# Nanobody design against a clostridial stress-response A/B barrel protein

The target was a stress-response A/B barrel domain-containing protein from Clostridia, possibly just one domain of it.

Target sequence: MVRHIIFWTFSDKVNDSNRKEVLKMMSDSVKNLVGKIPGLIKAEIGENFADSDCDFVFYAEFERMENIPAFQVHPLHIAHKERSAPYVKTRFVADYVSE

Starting nanobody: QVQLVESGGGLVQAGGTLKLSCAASGSISDIYSLAWYRQAPGKQRELVASIKSSGRIYYADSVKGRFTISKDNAENTLYLRMNSLKPEDTAVYYCKARDVVGDLRYVYWGQGTQVTVSS

The two are predicted to dock like this:
Amino acid sequence: MVRHIIFWTFSDKVNDSNRKEVLKMMSDSVKNLVGKIPGLIKAEIGENFADSDCDFVFYAEFERMENIPAFQVHPLHIAHKERSAPYVKTRFVADYVSE
Amino acid sequence: QVQLVESGGGLVQAGGTLKLSCAASGSISDIYSLAWYRQAPGKQRELVASIKSSGRIYYADSVKGRFTISKDNAENTLYLRMNSLKPEDTAVYYCKARDVVGDLRYVYWGQGTQVTVSS
Repeated sequence: MVRHIIFWTFSDKVNDSNRKEVLKMMSDSVKNLVGKIPGLIKAEIGENFADSDCDFVFYAEFERMENIPAFQVHPLHIAHKERSAPYVKTRFVADYVSE
Repeated sequence: QVQLVESGGGLVQAGGTLKLSCAASGSISDIYSLAWYRQAPGKQRELVASIKSSGRIYYADSVKGRFTISKDNAENTLYLRMNSLKPEDTAVYYCKARDVVGDLRYVYWGQGTQVTVSS
């Protein structure tokens, strides 16, 4: 199993008035990809509560490593990125194999 | 670079109220996160409450419902209002700022203010 984890920060368009709505939109958007993108087993958005350099996490599980580059170019993932783009600023990516 | 100075600590009886202030030497409106930590004698420093630029607020379970974190961007001041104080809240309270500029990460600490809660 391959895990794809992205640690994100919000852009300045996210504030207390819209934070929950933005998180819900992104969460629903990534959940909708499961079962539609080959090799994507799980996708979720989690809001970080720790005192660290991250606002939220995208967590995904894939069957195989080659599923990641295919996911990157998949039209449904691109549409998710376009919906989320105004609300994100920086990212840090980790990909690793487990069991 | 940001300097942080805490004030408002003191001696108070159990059940009492204190309001801590943390004055910043610069603007806090763009600071990534602001937090209060505390350290009791012989214990590790622990997170009490934090507020992120996104508006997300966190409270430790031990203070939830009793403490309120807030900030005033015009006064460049972070606050901690502490109600229903308990002897277990006795500690040095520290203000912390975390700033993220591009790939650079900066952490600033205040000197601390003593809070003592008598039974």

The site centred on an acidic target stretch from Glu47 to Asp55, with a second patch between Thr9 and Arg19. All structures and binding outcomes here were computed, not measured.

## 1. Positions 53 and 98

The first round put lysine in place of the binder's Ser53, which grazed target Val14, and proline in place of Arg98, which formed salt bridges with target Asp51 and Asp53. Predicted affinity, compared with the starting design's, was far lower. No reliable pose emerged. Losing those bridges was a plausible cause, though the changes were not separated.

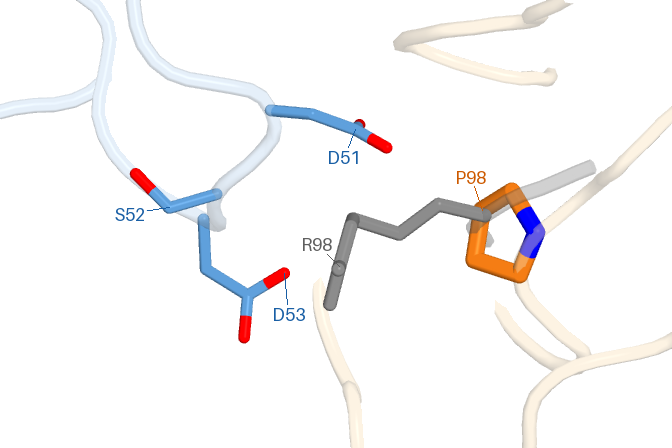
Proline (orange) in place of Arg98 (gray), overlaid on the earlier pose beside target Asp51, Ser52 and Asp53 (blue). Throughout, dashed lines are the polar contacts of just the one model drawn; the text goes by what most predictions agree on, which may be fewer bonds.

## 2. Positions 98 and 105

Tryptophan went in place of Arg98 and methionine in place of Arg105; both CDR3 arginines had paired with target Asp53. Judged against the starting design, the modelled hold was far looser. The binder could not be placed confidently, suggesting that the acidic loop needed positive partners.

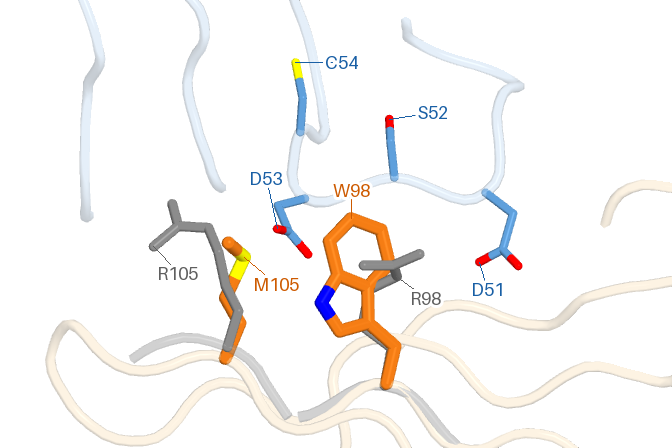
Trp98 and Met105 overlaid on the earlier pose, with target Asp51 through Cys54.

## 3. Positions 30 and 56

This round put glycine in place of Asp30, which had no steady contact, and phenylalanine in place of Arg56, which bridged to target Glu47 beside target Arg19. The changes left predicted affinity about the same, and neither was kept. Phe56 lay against target Arg19, Glu47 and Phe49; added packing and less charge repulsion may have offset the lost bridge.

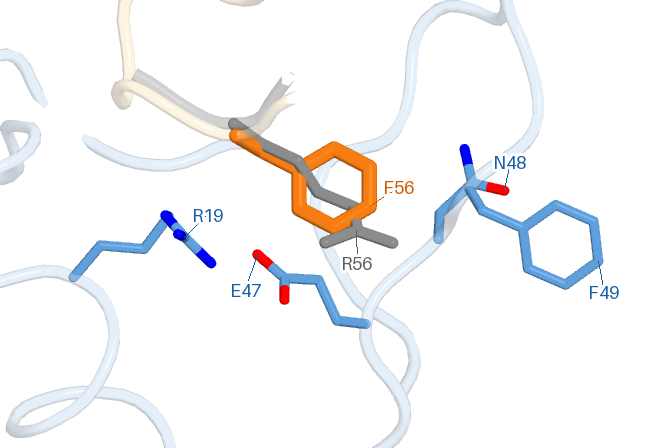
Phenylalanine in place of Arg56, with target Arg19, Glu47 and Phe49.

## 4. Position 32

Proline went in place of CDR1's Tyr32, which rested on target Thr9, Asp53 and Asp55 and hydrogen-bonded to Cys54 and Asp55. Computed affinity was lower than that of the current lead, still the starting design. The pose became uncertain, probably because proline removed the ring's contacts or distorted the loop.

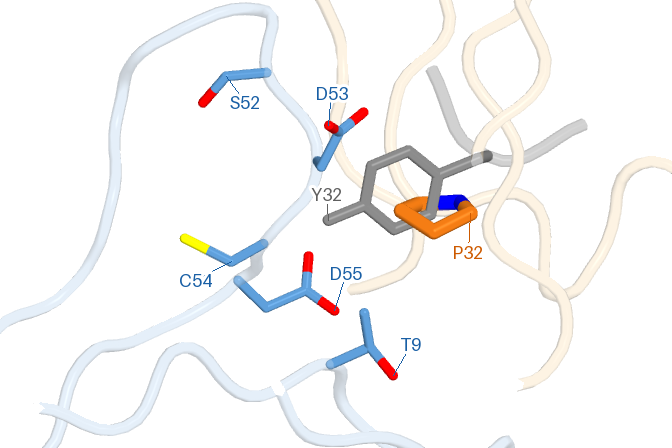
Proline in place of Tyr32, with target Thr9 and Ser52 through Asp55.

## 5. Positions 52 and 55

CDR2 received serine in place of Lys52 and tyrosine in place of Gly55. The lysine had engaged target Asp55 and the backbone of target Ser52 and Cys54; the glycine had skimmed target Asp16 and Arg19. Against the current lead, the predicted hold was much looser. No dependable complex formed, perhaps through lost charge pairing, crowding by tyrosine, or both.

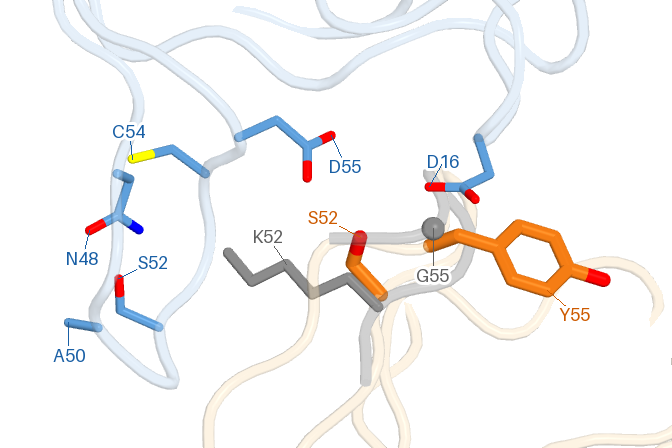
Binder Ser52 and Tyr55, with target Asp16, Cys54 and Asp55.

## 6. Positions 53 and 56

Valine went in place of Ser53, near target Val14, and leucine in place of Arg56, the partner of target Glu47. The changes largely spared predicted affinity, and the current lead stayed. Val53 made no steady contact, while Leu56 touched target Arg19 and Glu47. Binder Lys52 traded its salt bridge for backbone bonds to target Asn48 and Ala50, and Tyr32 lost target Thr9. The Glu47 bridge again appeared dispensable.

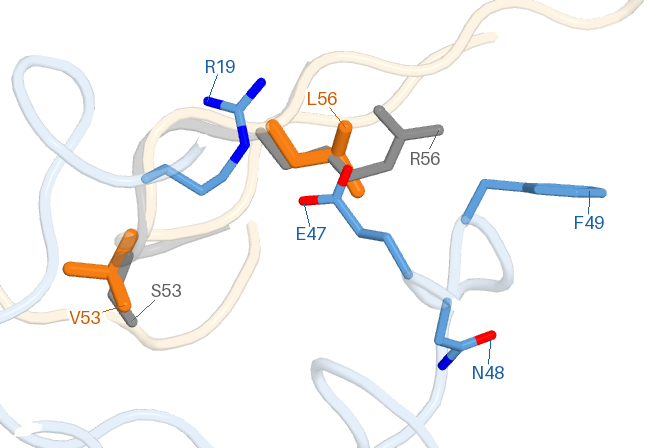
Binder Leu56 and Val53, with target Arg19, Glu47 and Phe49.

## 7. Positions 54 and 58

This round put alanine in place of Ser54, which touched target Phe10 and shared a backbone hydrogen bond with target Asp16, and arginine in place of Tyr58, which leaned on target Phe49. Expected affinity was far below the current lead's. No pose was trustworthy. Alanine can still form backbone bonds, so lost aromatic packing was one possibility, but neither change was isolated.

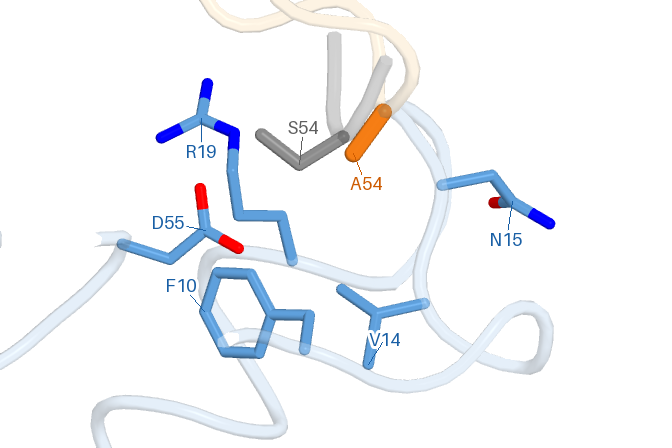
Ala54 overlaid on the earlier pose, with target Phe10, Val14 and Arg19.

## 8. Positions 52 and 100

Arginine went in place of Lys52, the partner of target Asp55, and isoleucine in place of Val100, which scarcely reached target Asp53. Judged against the current lead, the modelled hold was firmer, and both changes were carried forward. Arg52 kept lysine's contacts and added a backbone bond to target Ala50, while Ile100 settled against target Asp53. Longer reach at either position may have helped.

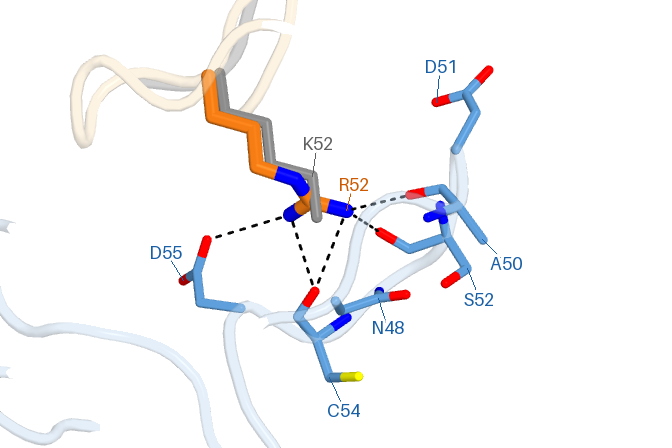
Arginine in place of Lys52, with target Ala50, Ser52, Cys54 and Asp55.

## 9. Positions 32 and 56

Phenylalanine went in place of both Tyr32, hydrogen-bonded to target Cys54 and Asp55, and Arg56, which touched target Arg19, Glu47 and Phe49. The pair boosted predicted affinity and entered the current lead. Phe32 contacted target Thr9 and Asp53 through Asp55 without hydrogen bonds, and Phe56 retained arginine's packing. Arg52 gained a backbone bond to target Asn48 but lost those to Ala50, Ser52 and Cys54. Relieving repulsion from Arg19 may have contributed, although the round 3 variant with Phe56 had shown no gain.

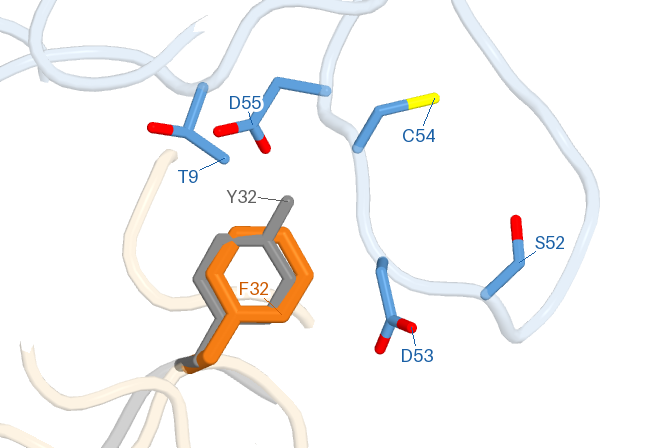
Phenylalanine in place of Tyr32, with target Thr9 and Ser52 through Asp55.

## 10. Position 54

Glutamate went in place of Ser54, which sat against target Phe10 and Arg19 and bonded to the Asp16 backbone. Predicted affinity, compared with the current lead's, was far lower. The binder found no convincing placement, suggesting that this close backbone approach could not accommodate a long, charged side chain.

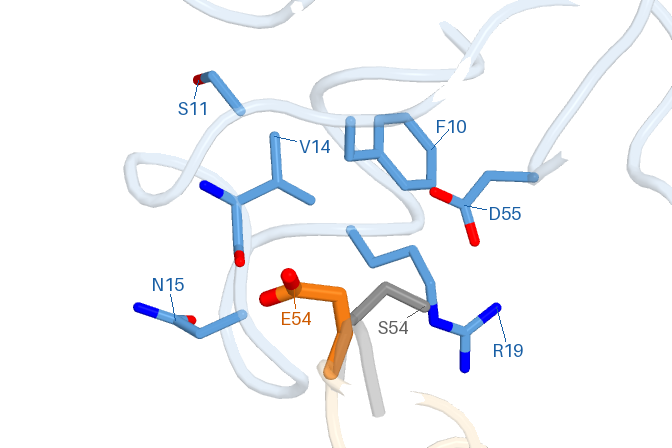
Glutamate in place of Ser54, with target Phe10, Val14 and Arg19.

## 11. Positions 52 and 58

This round put glutamate in place of Arg52, paired with target Asp55, and phenylalanine in place of Tyr58, against target Phe49. The computed hold was far looser than the current lead's. No reliable pose remained. Charge reversal beside Asp55 seemed a likelier cause than the missing hydroxyl, though neither was tested alone.

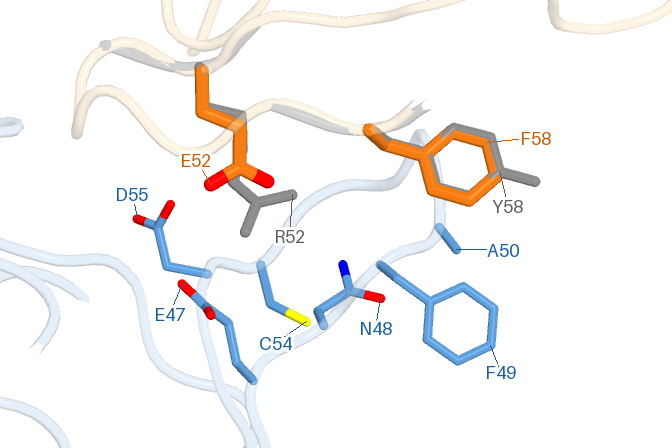
Glu52 and Phe58 overlaid on the earlier pose, with target Phe49 and Asp55.

## 12. Positions 52 and 96

Glutamine went in place of Arg52 and arginine in place of Lys96, the respective partners of target Asp55 and Asp51. The changes severely compromised predicted affinity. The complex was poorly defined. Position 96 stayed positive, which pointed toward the lost charge at 52 without excluding a poor fit for Arg96.

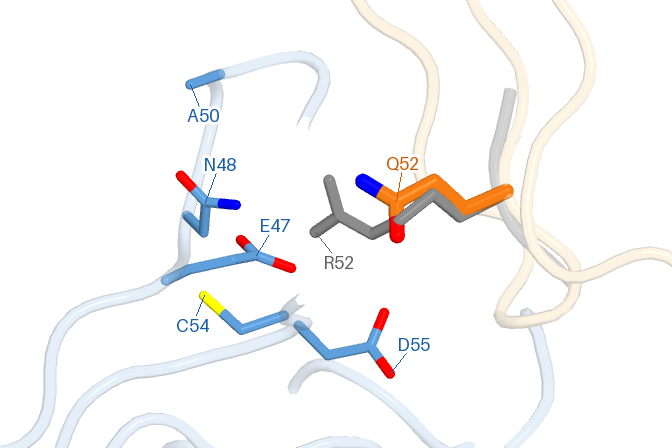
Glutamine in place of Arg52, with target Asn48 and Asp55.

## 13. Positions 54 and 98

Aspartate went in place of Ser54, beside target Phe10, Asp16 and Arg19, and tyrosine in place of Arg98, which bridged target Asp51 and Asp53. Modelled affinity fell far below the current lead's. No credible pose emerged; both changes made the binder less positive, which probably suited the acidic site poorly.

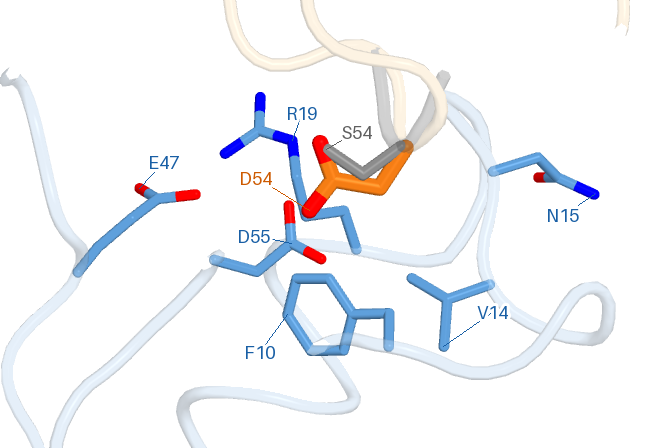
Binder Asp54 overlaid on the earlier pose, with target Phe10, Arg19 and Asp55.

## 14. Position 53

Lysine alone went in place of Ser53, which only brushed target Val14. Judged against the current lead, the predicted hold was firmer, and the change was kept. Lys53 formed a salt bridge with target Asp12, the likely source of the gain. This cast suspicion on Pro98 in round 1, although the surrounding design had since changed.

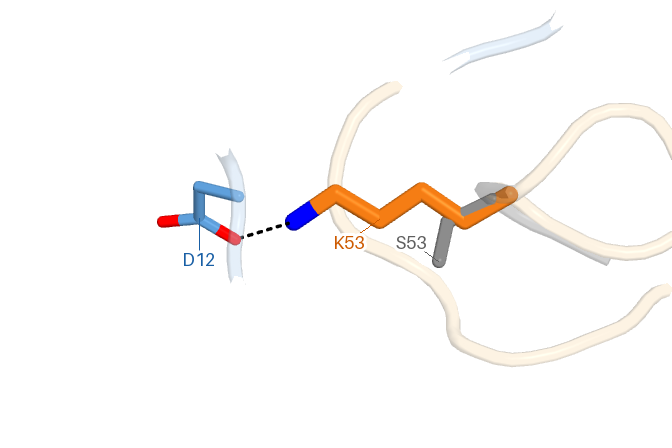
Lysine in place of Ser53, with target Asp12.

## 15. Positions 52 and 55

Leucine went in place of Arg52, bonded to target Asn48 and Asp55, and tyrosine in place of Gly55, at the edge of target Asp16 and Arg19. The changes sharply reduced expected affinity. The binder's placement was unresolved. As in round 5, lost charge and added bulk were both plausible causes.

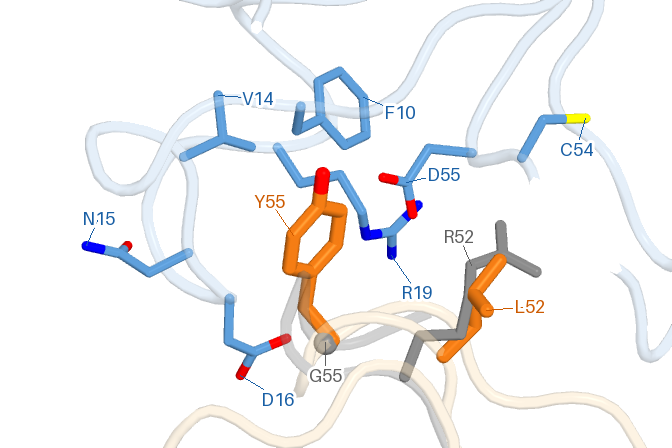
Leu52 and Tyr55 overlaid on the earlier pose, with target Asp16, Arg19 and Asp55.

## 16. Positions 32 and 56

This round put histidine in place of Phe32, which covered target Thr9 and Asp53 through Asp55, and tyrosine in place of Phe56, against target Arg19, Glu47 and Phe49. Predicted affinity was lower than the current lead's. Tyr56 kept those contacts, but His32 packed only against target Cys54, with a backbone bond to target Ser52. Reduced packing may have outweighed that bond and new contacts from Arg52 to target Ala50 and Ser54 to target Arg19.

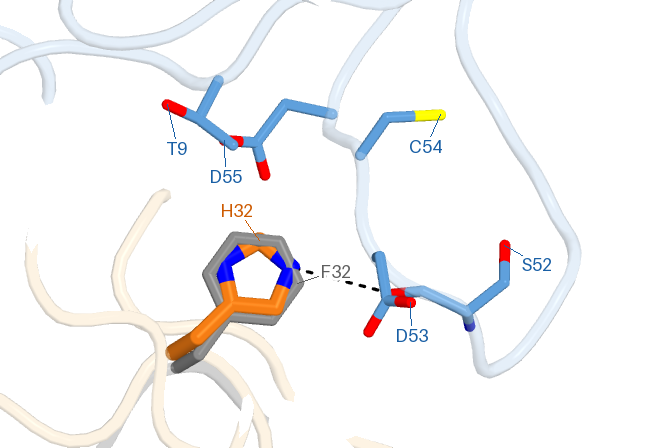
Histidine in place of Phe32, with target Thr9 and Ser52 through Asp55.

## 17. Positions 54 and 105

Lysine went in place of Ser54, which met target Phe10 and Asp16, and proline in place of Arg105, paired with target Asp53. Against the current lead, the modelled hold was far looser. No dependable pose remained, possibly reflecting crowding at 54, the lost bridge or a distorted CDR3.

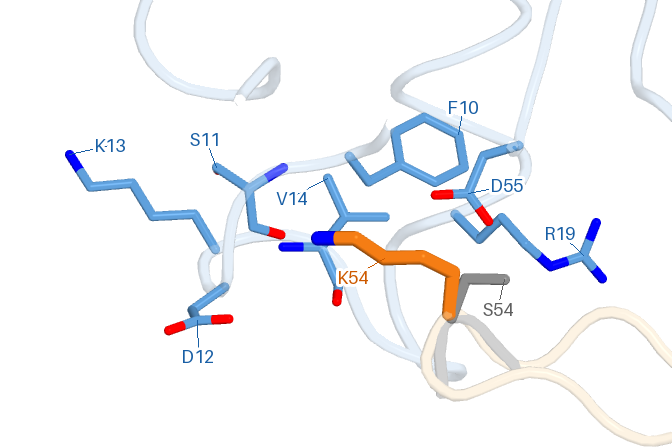
Lys54 overlaid on the earlier pose, with target Phe10, Asp12 and Arg19.

## The resulting design and the target's preferences

The best design came from round 14 and was predicted to bind far better than the start. It carried Phe32, Arg52, Lys53, Phe56 and Ile100.

Final sequence: QVQLVESGGGLVQAGGTLKLSCAASGSISDIFSLAWYRQAPGKQRELVASIRKSGFIYYADSVKGRFTISKDNAENTLYLRMNSLKPEDTAVYYCKARDIVGDLRYVYWGQGTQVTVSS

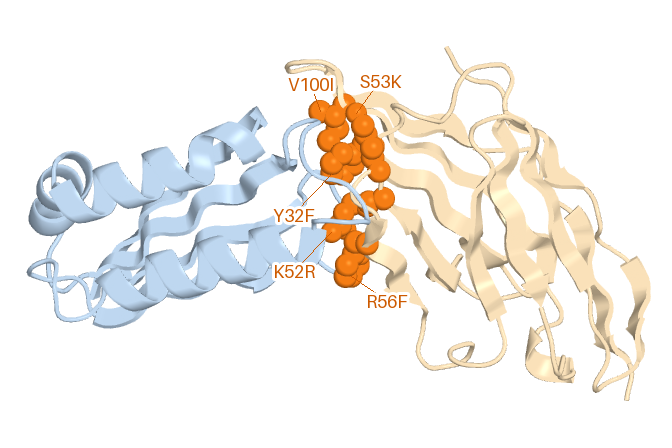
The final complex, with the target pale blue, the binder pale orange and changed side chains as orange spheres.

The predictions favored positive binder side chains facing the target's aspartates: Arg52 at Asp55, Lys53 at Asp12, Lys96 and Arg98 at Asp51, and Arg98 and Arg105 at Asp53. Around these they favored packing by binder Phe32, Phe56, Tyr58 and Ile100, with framework Tyr37 and Leu47 against target Asp51. Position 56 tolerated several side chains and needed no salt bridge.

They also favored keeping the binder's small Ser54 and Gly55. They disfavored neutral or acidic residues at 52, proline or histidine at 32, and removal of the CDR3 arginines, although most of that evidence came from paired changes.